Editing a nanobody against a bacterial GIY-YIG protein

The target, a bacterial GIY-YIG domain-containing protein: MTDRWYLYLVRTASGNLYTGITTDVERRFAEHQAGAPKGARSLRGKGPLTLVFQTTAGDRSRALKLEWQLKRWPKARKEALINGEFSLPDGA

The starting binder, a 125-residue nanobody: DVQLVESGGGLVNPGGSLRLSCAASGRTFSDYNYGWFRQAPGKEREFVVAIDDDGNTDDAVSLEGRFTISRDNAKNTVYLQINSLRPEDTAVYYCASWDPDYSPRDVHDGLIAYWGQGTLVTVSS

Computed backbone of the complex, before any changes:
């Protein structure tokens, strides 16, 4: 019931990775693709965008922890996650 | 931290108009998104309208454009103009502030935001 959050990664046209959390990945990605006002400020003008990873993130608290952690990962670690080289554990 | 204080609520007749204000204090007002949510008695809080840091607006489609948000960065104030008031608009109206990378829909679902105390709008029948 409270486990409604997802973590996802979006790739920009330049190849950079954006980390986000949301309750609805399809909606959130469409918002990013549409740009202002709904899309993330940091993704504006960086299209075309590609949704390259998503996974369940549990409740709000766990999703926030994951987002914070992944935003501090080097790009190579996020690429390894996308390529399936490992899975996110409970708690990071 | 951001602190938000709403004002301008009160009793109005159906078909009338009302303007709510949200005074923000704290750091850089211009760097954040702002919005209005409302909570009618016995209902969940619902999204009304938002304005981003560039002034672009997003409103709930079900409200048929009767709610207009604006911001004045010089006065650190956000406004909500409510037109053609209906009894179902009776609610406590909350001002909120959030990171411009967040969607108001995810803020509604519990993502991090700063909230005002709310101001009551009552539309008489």
């Amino acid at each position: 019931m409270t486990d409604r959050w997802y973590l996802y990664l979006v790739r920009t046209a330049s190849g950079n990775l954006y980390t986000g959390i949301t309750t609805d990945v399809e909606r959130r990605f469409a918002e990013h693709q549409a740009g202002a006002p709904k899309g993330a400020r940091s993704l504006r003008g960086k299209g075309p965008l590609t949704l390259v990873f998503q996974t369940t993130a549990g409740d709000r608290s766990r999703a926030l922890k994951l987002e914070w952690q992944l935003k501090r990962w080097p790009k190579a670690r996020k690429e390894a996650l996308i390529n399936g080289e490992f899975s996110l554990p409970d708690g990071a | 931290d951001v602190q938000l204080v709403e004002s301008g609520g009160g009793l109005v007749n159906p078909g009338g108009s009302l303007r709510l204000s949200c005074a923000a204090s704290g750091r850089t007002f211009s760097d954040y998104n702002y919005g209005w949510f409302r909570q009618a008695p016995g209902k969940e809080r619902e999204f009304v309208v938002a304005i981003d840091d560039d002034g672009n607006t997003d409103d709930a489609v079900s409200l048929e454009g009767r709610f207009t948000i604006s911001r004045d960065n010089a006065k650190n104030t956000v406004y909500l103009q409510i037109n053609s008031l209906r009894p179902e608009d009776t609610a406590v109206y909350y001002c909120a502030s959030w990171d411009p990378d967040y969607s108001p829909r995810d803020v509604h679902d519990g993502l991090i935001a700063y909230w005002g105390q709310g101001t009551l709008v009552t539309v008489s029948s």

The site is rich in positive charge. Target helices supply Arg27, Arg28, Arg41 and Arg60, along with Glu31, Ser42, Leu64 and Glu67. Strands contribute Arg4, Trp5, Tyr18, Ile21 and Thr22, while loops add Thr23, the stretch from Ala36 to Ala40, and Arg44. The nanobody meets this surface with its CDR2 and CDR3 loops, and its residues are numbered sequentially, without an antibody scheme.

Every structure and every reported effect comes from computation, not measurement. Each candidate carries one edit to the binder and is compared with the parent sequence, the best design up to that point.

Is editing Tyr102 to Met, in CDR3, predicted to weaken or strengthen binding?

Result: It weakens predicted binding greatly. Tyr102 hydrogen-bonds to the target's Glu67, and the candidate cannot be placed reliably on the target. Methionine has no hydroxyl to offer the carboxylate, which may explain the loss.

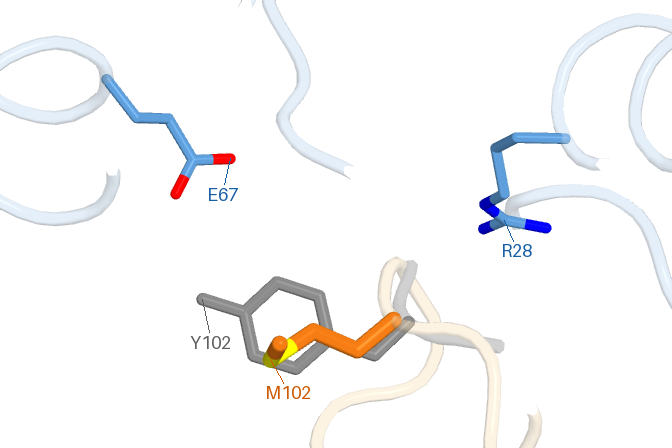
Tyr102 to Met near target Arg28 and Glu67, with the old side chain gray, the new one orange and target residues blue. The close-ups each come from a single predicted structure, whose polar contacts are dashed; the discussion ignores those that don't recur across predictions.

Is predicted binding lower or higher after editing Pro100 to Leu, in CDR3?

Result: Higher. Both residues lie against the target's Arg41 and share a backbone-to-backbone hydrogen bond with it, while the binder's Asp54 loses its salt bridge to Arg44. The contacts do not explain the gain, though leucine may fit the hydrocarbon stem of Arg41 better. Leu100 joins the parent sequence.

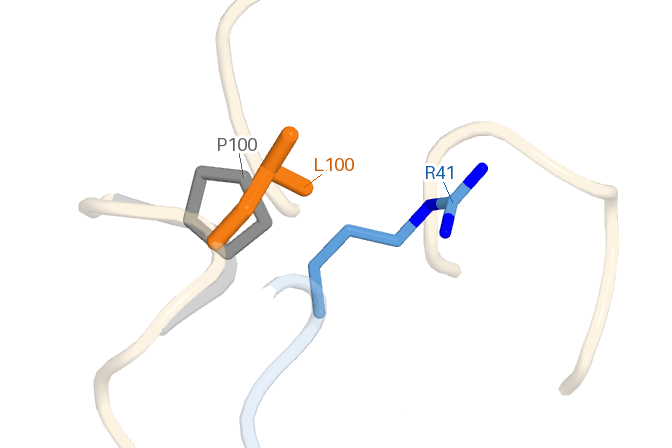
Pro100 to Leu beside target Arg41.

Does editing Leu100 to Ala favour or disfavour modelled binding?

Result: It strongly disfavours it. Alanine keeps both the backbone bond and the contact with target Arg41, and the Asp54 salt bridge to Arg44 returns. The contacts again offer no explanation, but a lone methyl group plausibly covers too little of the arginine.

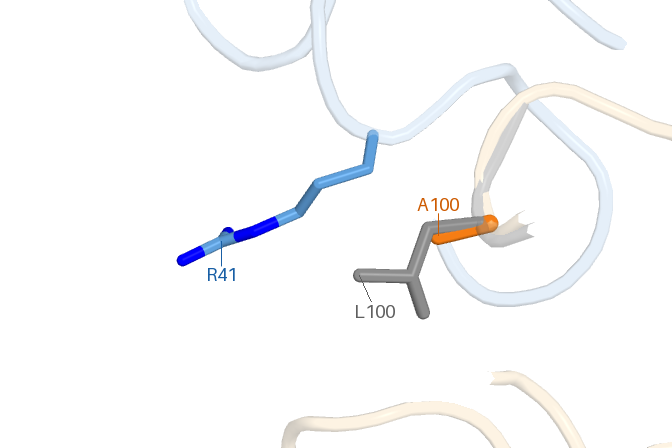
Leu100 to Ala beside target Arg41.

What is the verdict on Asp101 to Thr, in CDR3?

Result: Unfavourable, with much weaker predicted binding. Asp101 rests on the target's Ala40 and hydrogen-bonds to the backbone of Arg41 and Ser42 and to the Ser42 side chain. Threonine retains only a bond from its own backbone to Arg28. Nearby, the binder's Ser103 comes away from Arg28, and its Asp106 from Trp5 and Thr22. A carboxylate can accept several hydrogen bonds at once, and a single hydroxyl appears to be a poor substitute.

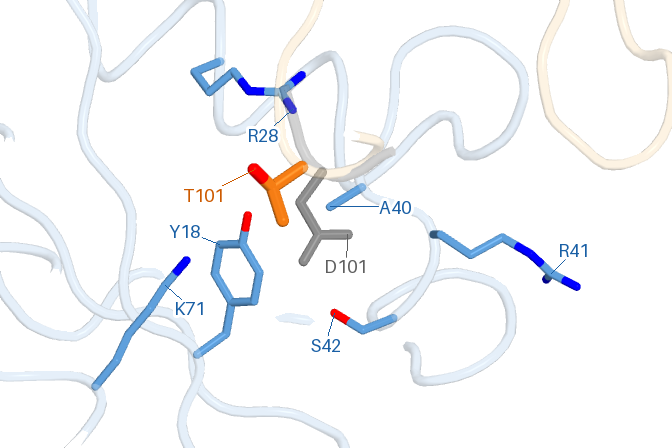
Asp101 to Thr among target Arg28, Ala40, Arg41 and Ser42.

Should editing Asp53 to Ser, in CDR2, weaken or strengthen binding in the model?

Result: Modelled binding weakens sharply. Asp53 forms a salt bridge with the target's Arg41, and with serine no dependable pose emerges. Serine is polar but neutral, which suggests that the charge itself matters.

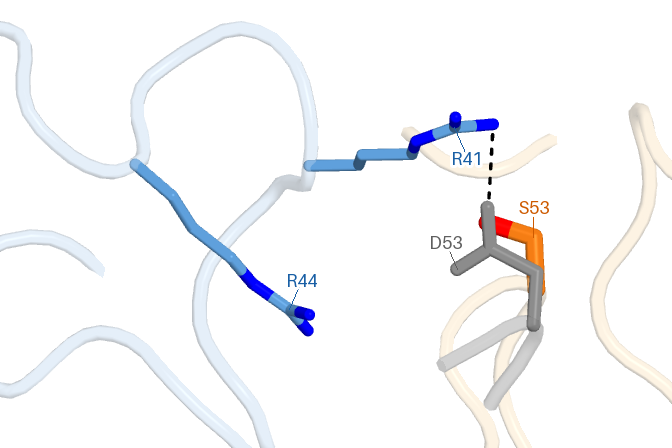
Asp53 to Ser near target Arg41 and Arg44.

Is computed binding lower or higher after editing Asp101 to Met?

Result: Far lower. The complex is too uncertain for new contacts to be read. Methionine's long, nonpolar side chain is unlikely to replace the hydrogen bonds that aspartate makes to target Arg41 and Ser42.

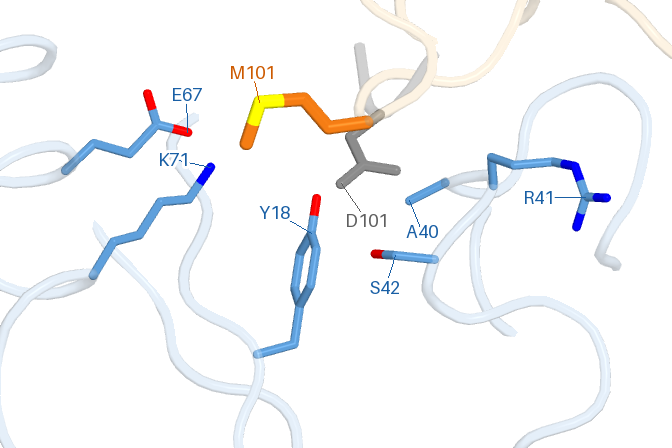
Asp101 to Met, overlaid on the parent's pose, near target Ala40, Arg41 and Ser42.

Does editing Ser103 to Pro, in CDR3, favour or disfavour predicted binding?

Result: It disfavours it heavily. In the parent sequence, Ser103 hydrogen-bonds to the target's Arg27 and lies against Arg28, whereas the candidate finds no convincing placement. Proline removes the hydroxyl and constrains the backbone, and either change could be responsible.

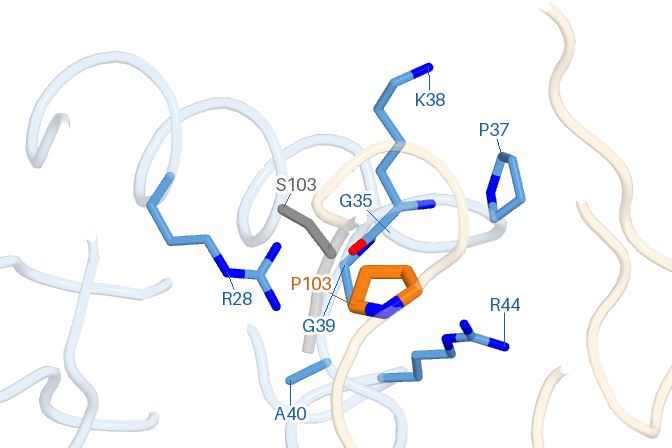
Ser103 to Pro, overlaid on the parent's pose, near target Arg28, Lys38 and Ala40.

What is the verdict on Asp52 to Glu, in CDR2?

Result: Unfavourable, with a large drop in predicted binding. Glutamate preserves the salt bridge to the target's Arg44, but the binder shifts. Its Asn56 leaves target Ala36 and Pro37, and its Leu100 loses the backbone bond to Arg41. One extra methylene seems enough to push neighbouring contacts out of alignment.

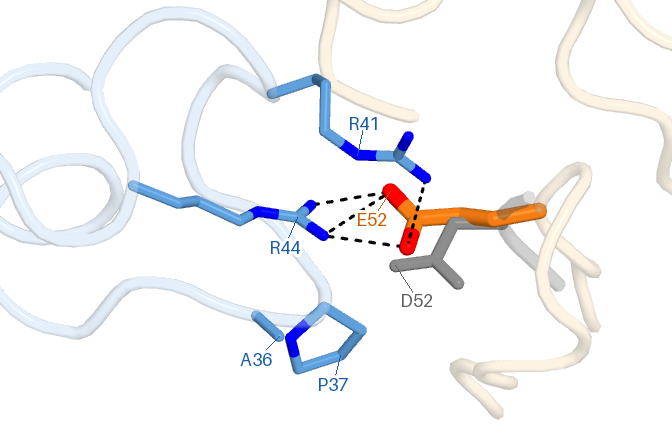
Asp52 to Glu near target Ala36, Pro37, Arg41 and Arg44.

Is editing Asp101 to Phe expected to weaken or strengthen binding?

Result: Expected binding weakens greatly, and no trustworthy complex emerges. A phenyl ring is probably too bulky for the place aspartate occupies beside target Ala40, and it cannot reproduce the hydrogen bonds to Arg41 and Ser42.

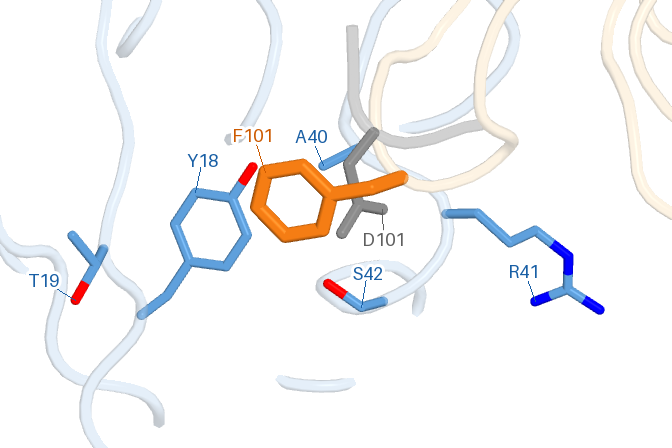
Asp101 to Phe, overlaid on the parent's pose, near target Tyr18, Ala40, Arg41 and Ser42.

Is modelled binding lower or higher after editing Asp53 to Trp?

Result: Much lower. Tryptophan lies against the target's Arg41 and Arg44, but the salt bridge from position 53 to Arg41 is gone. The binder's Asp54 also loses its bridge to Arg41, and Asp101 its bond to the Ser42 backbone. Aromatic rings often pair well with arginine, yet this candidate and the serine one both point to a need for negative charge.

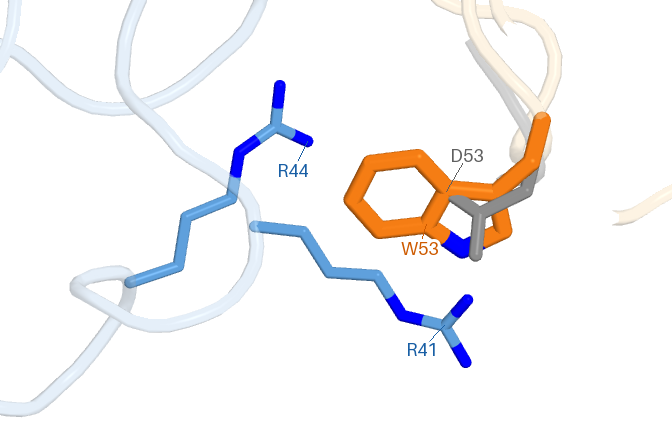
Asp53 to Trp beside target Arg41 and Arg44.

Does editing Gly110 to Leu, in CDR3, favour or disfavour computed binding?

Result: It disfavours it. The glycine backbone hydrogen-bonds to the target's Arg60, whereas leucine makes no lasting contact. The binder's Leu111 now meets Arg60, and its Arg105 gains a salt bridge to Glu31 but sits close to the like-charged Lys38. Meanwhile, binder Asp58 and Asp106 lose their salt bridges to Lys38 and Arg28, and Asp109 its hydrogen bond to Thr23. Such scattered changes suggest that glycine allows a loop shape that leucine disturbs.

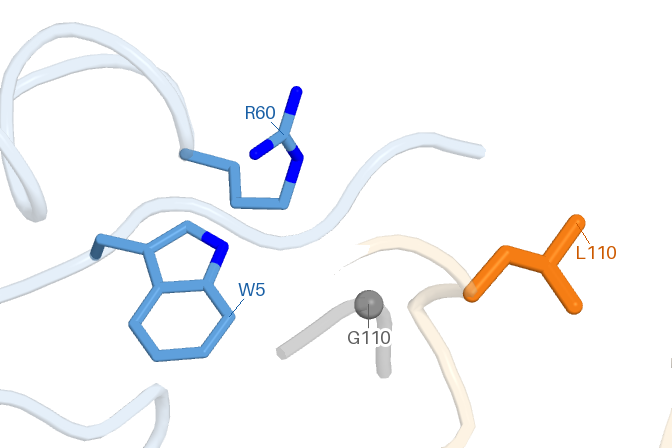
Gly110 to Leu near target Trp5 and Arg60.

What is the verdict on Asp109 to Glu, in CDR3?

Result: Unfavourable, with weaker predicted binding. Asp109 nestles against the target's Arg4, Trp5 and Thr23, forming a salt bridge with Arg4 and a hydrogen bond with Thr23. The candidate adopts a different pose, in which glutamate only grazes Arg41. As at position 52, the length of the acid appears to matter.

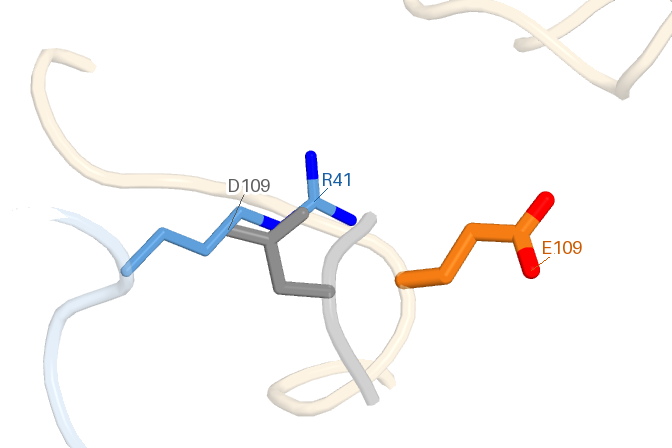
Asp109 to Glu near target Arg41, with the old binder overlaid on the new pose.

With Leu100 now in place, is editing Tyr102 to Met predicted to weaken or strengthen binding?

Result: It weakens predicted binding. This time a pose is obtained, but methionine merely brushes the target's Arg28 and Lys38, and the hydrogen bond to Glu67 is lost. Both methionine candidates suggest that this position needs a polar partner for Glu67.

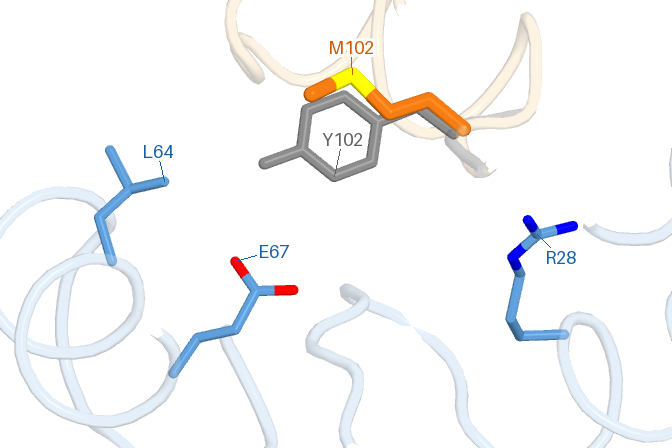
Tyr102 to Met near target Arg28, Leu64 and Glu67.

Is predicted binding lower or higher after editing Leu100 to Trp?

Result: Far lower. Leucine's backbone bond and contact with target Arg41 give way to an unresolved pose. The indole ring may be too large, which, together with the alanine result, implies a preference for intermediate size.

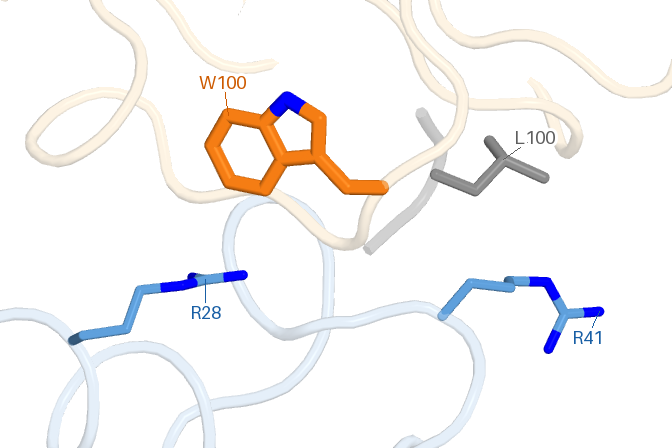
Leu100 to Trp, overlaid on the parent's pose, near target Arg28 and Arg41.

Does editing Asp106 to Tyr, in CDR3, favour or disfavour modelled binding?

Result: It strongly disfavours it. Asp106 forms salt bridges with the target's Arg27 and Arg28, hydrogen-bonds to Thr22 and the Thr23 backbone, and rests against Trp5 and Thr22. The candidate has no reliable pose, probably because a large neutral ring cannot serve this cluster of polar partners.

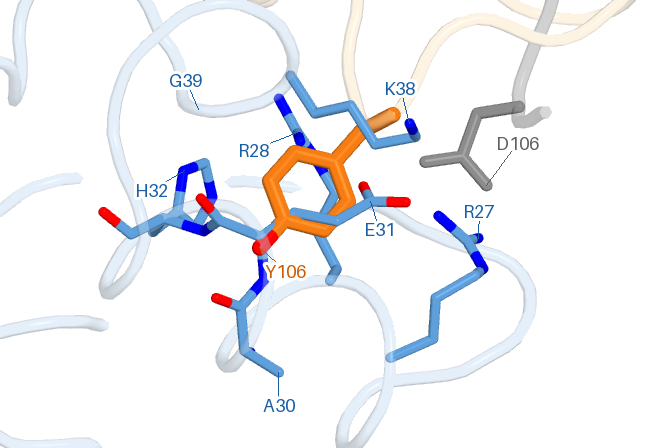
Asp106 to Tyr, overlaid on the parent's pose, near target Arg27, Arg28 and Glu31.

What is the verdict on Tyr102 to Arg?

Result: Favourable, with a large gain in predicted binding. The hydrogen bond to the target's Glu67 becomes a salt bridge. This apparently outweighs two losses, the binder's Asp106 bridge to Arg28 and its Leu111 contact with Ile21. Even on a mostly positive surface, a positive side chain can help where its immediate partner is acidic. Arg102 joins Leu100 in the parent sequence.

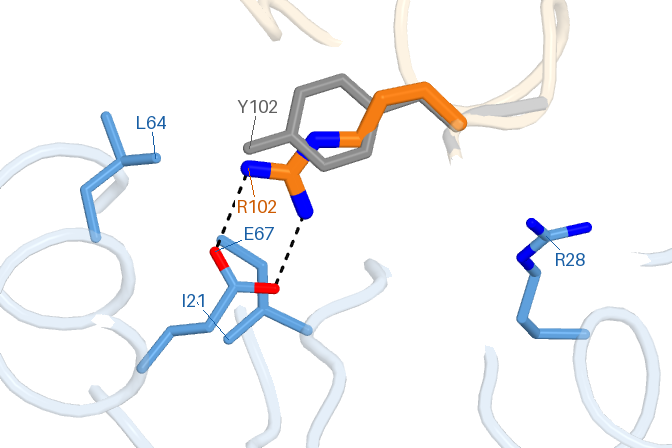
Tyr102 to Arg near target Ile21, Arg28, Leu64 and Glu67.

Should editing Ser103 to Ala weaken or strengthen computed binding?

Result: Computed binding weakens greatly. In this parent sequence, Ser103 hydrogen-bonds to both Arg27 and Glu31 of the target. Alanine still touches Arg28 but loses both bonds, and the return of the Asp106 bridge to Arg28 and the Leu111 contact with Ile21 does not compensate. Since proline also fares badly, the hydroxyl is the likely requirement.

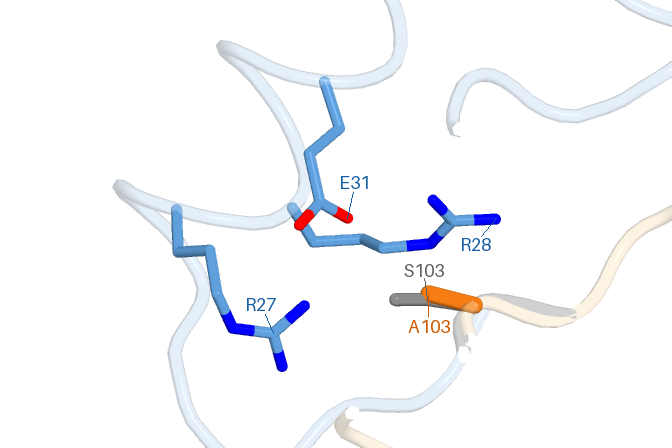
Ser103 to Ala among target Arg27, Arg28 and Glu31.

With Arg102 now next door, is predicted binding lower or higher after editing Asp101 to Phe?

Result: Far lower, again without a credible pose. The salt bridge available at position 102 does not appear to make up for losing aspartate's hydrogen bonds to target Arg41 and Ser42.

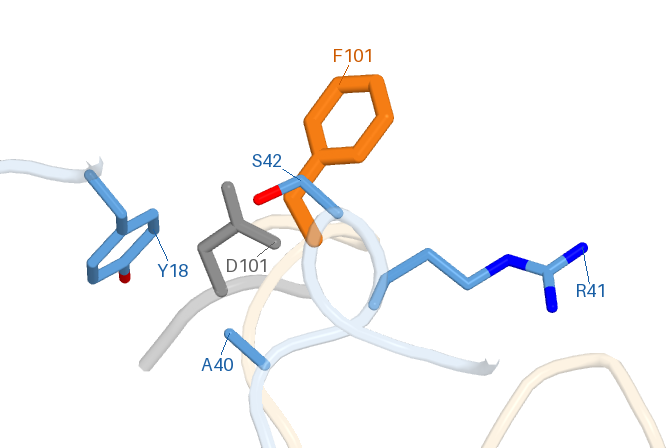
Asp101 to Phe, overlaid on the parent's pose, near target Tyr18, Ala40, Arg41 and Ser42.

The best design carries Pro100 to Leu and Tyr102 to Arg. Its interface is modelled with confidence, and it is predicted to bind far better than the starting binder.

Its sequence: DVQLVESGGGLVNPGGSLRLSCAASGRTFSDYNYGWFRQAPGKEREFVVAIDDDGNTDDAVSLEGRFTISRDNAKNTVYLQINSLRPEDTAVYYCASWDLDRSPRDVHDGLIAYWGQGTLVTVSS

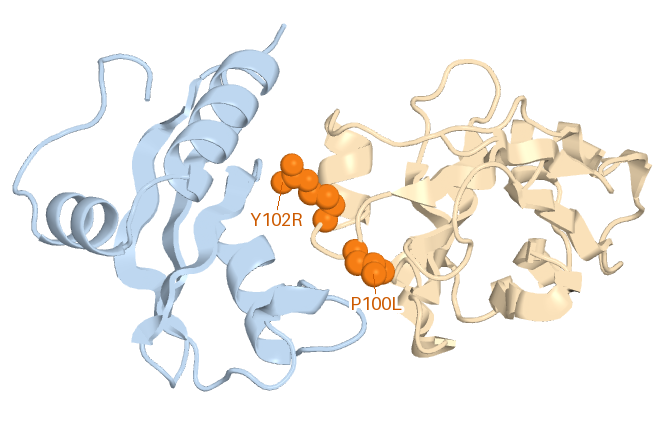
The final complex, with the target pale blue, the binder pale orange and the side chains that differ from the start shown as orange spheres.

For this target, the predictions favour a binder with precisely placed aspartates. In CDR2, Asp52 pairs with target Arg44 and Asp53 with Arg41. In CDR3, Asp101 hydrogen-bonds to Arg41 and Ser42, Asp106 engages Thr22, Thr23 and Arg27, and Asp109 meets Arg4, Trp5 and Thr23. The binder's Asp54 and Asp58 add salt bridges to Arg41 and Lys38, though neither is tested by an edit.

Among these acids, the predictions favour a medium-sized nonpolar side chain at binder position 100 against Arg41, a positive one at 102 facing Glu67, a small hydroxyl at 103 between Arg27 and Glu31, and glycine at 110 beside Arg60. They argue against neutral replacements at 53, 101 and 106, the longer glutamate at 52 and 109, very small or very bulky residues at 100, methionine at 102, and removing the hydroxyl at 103.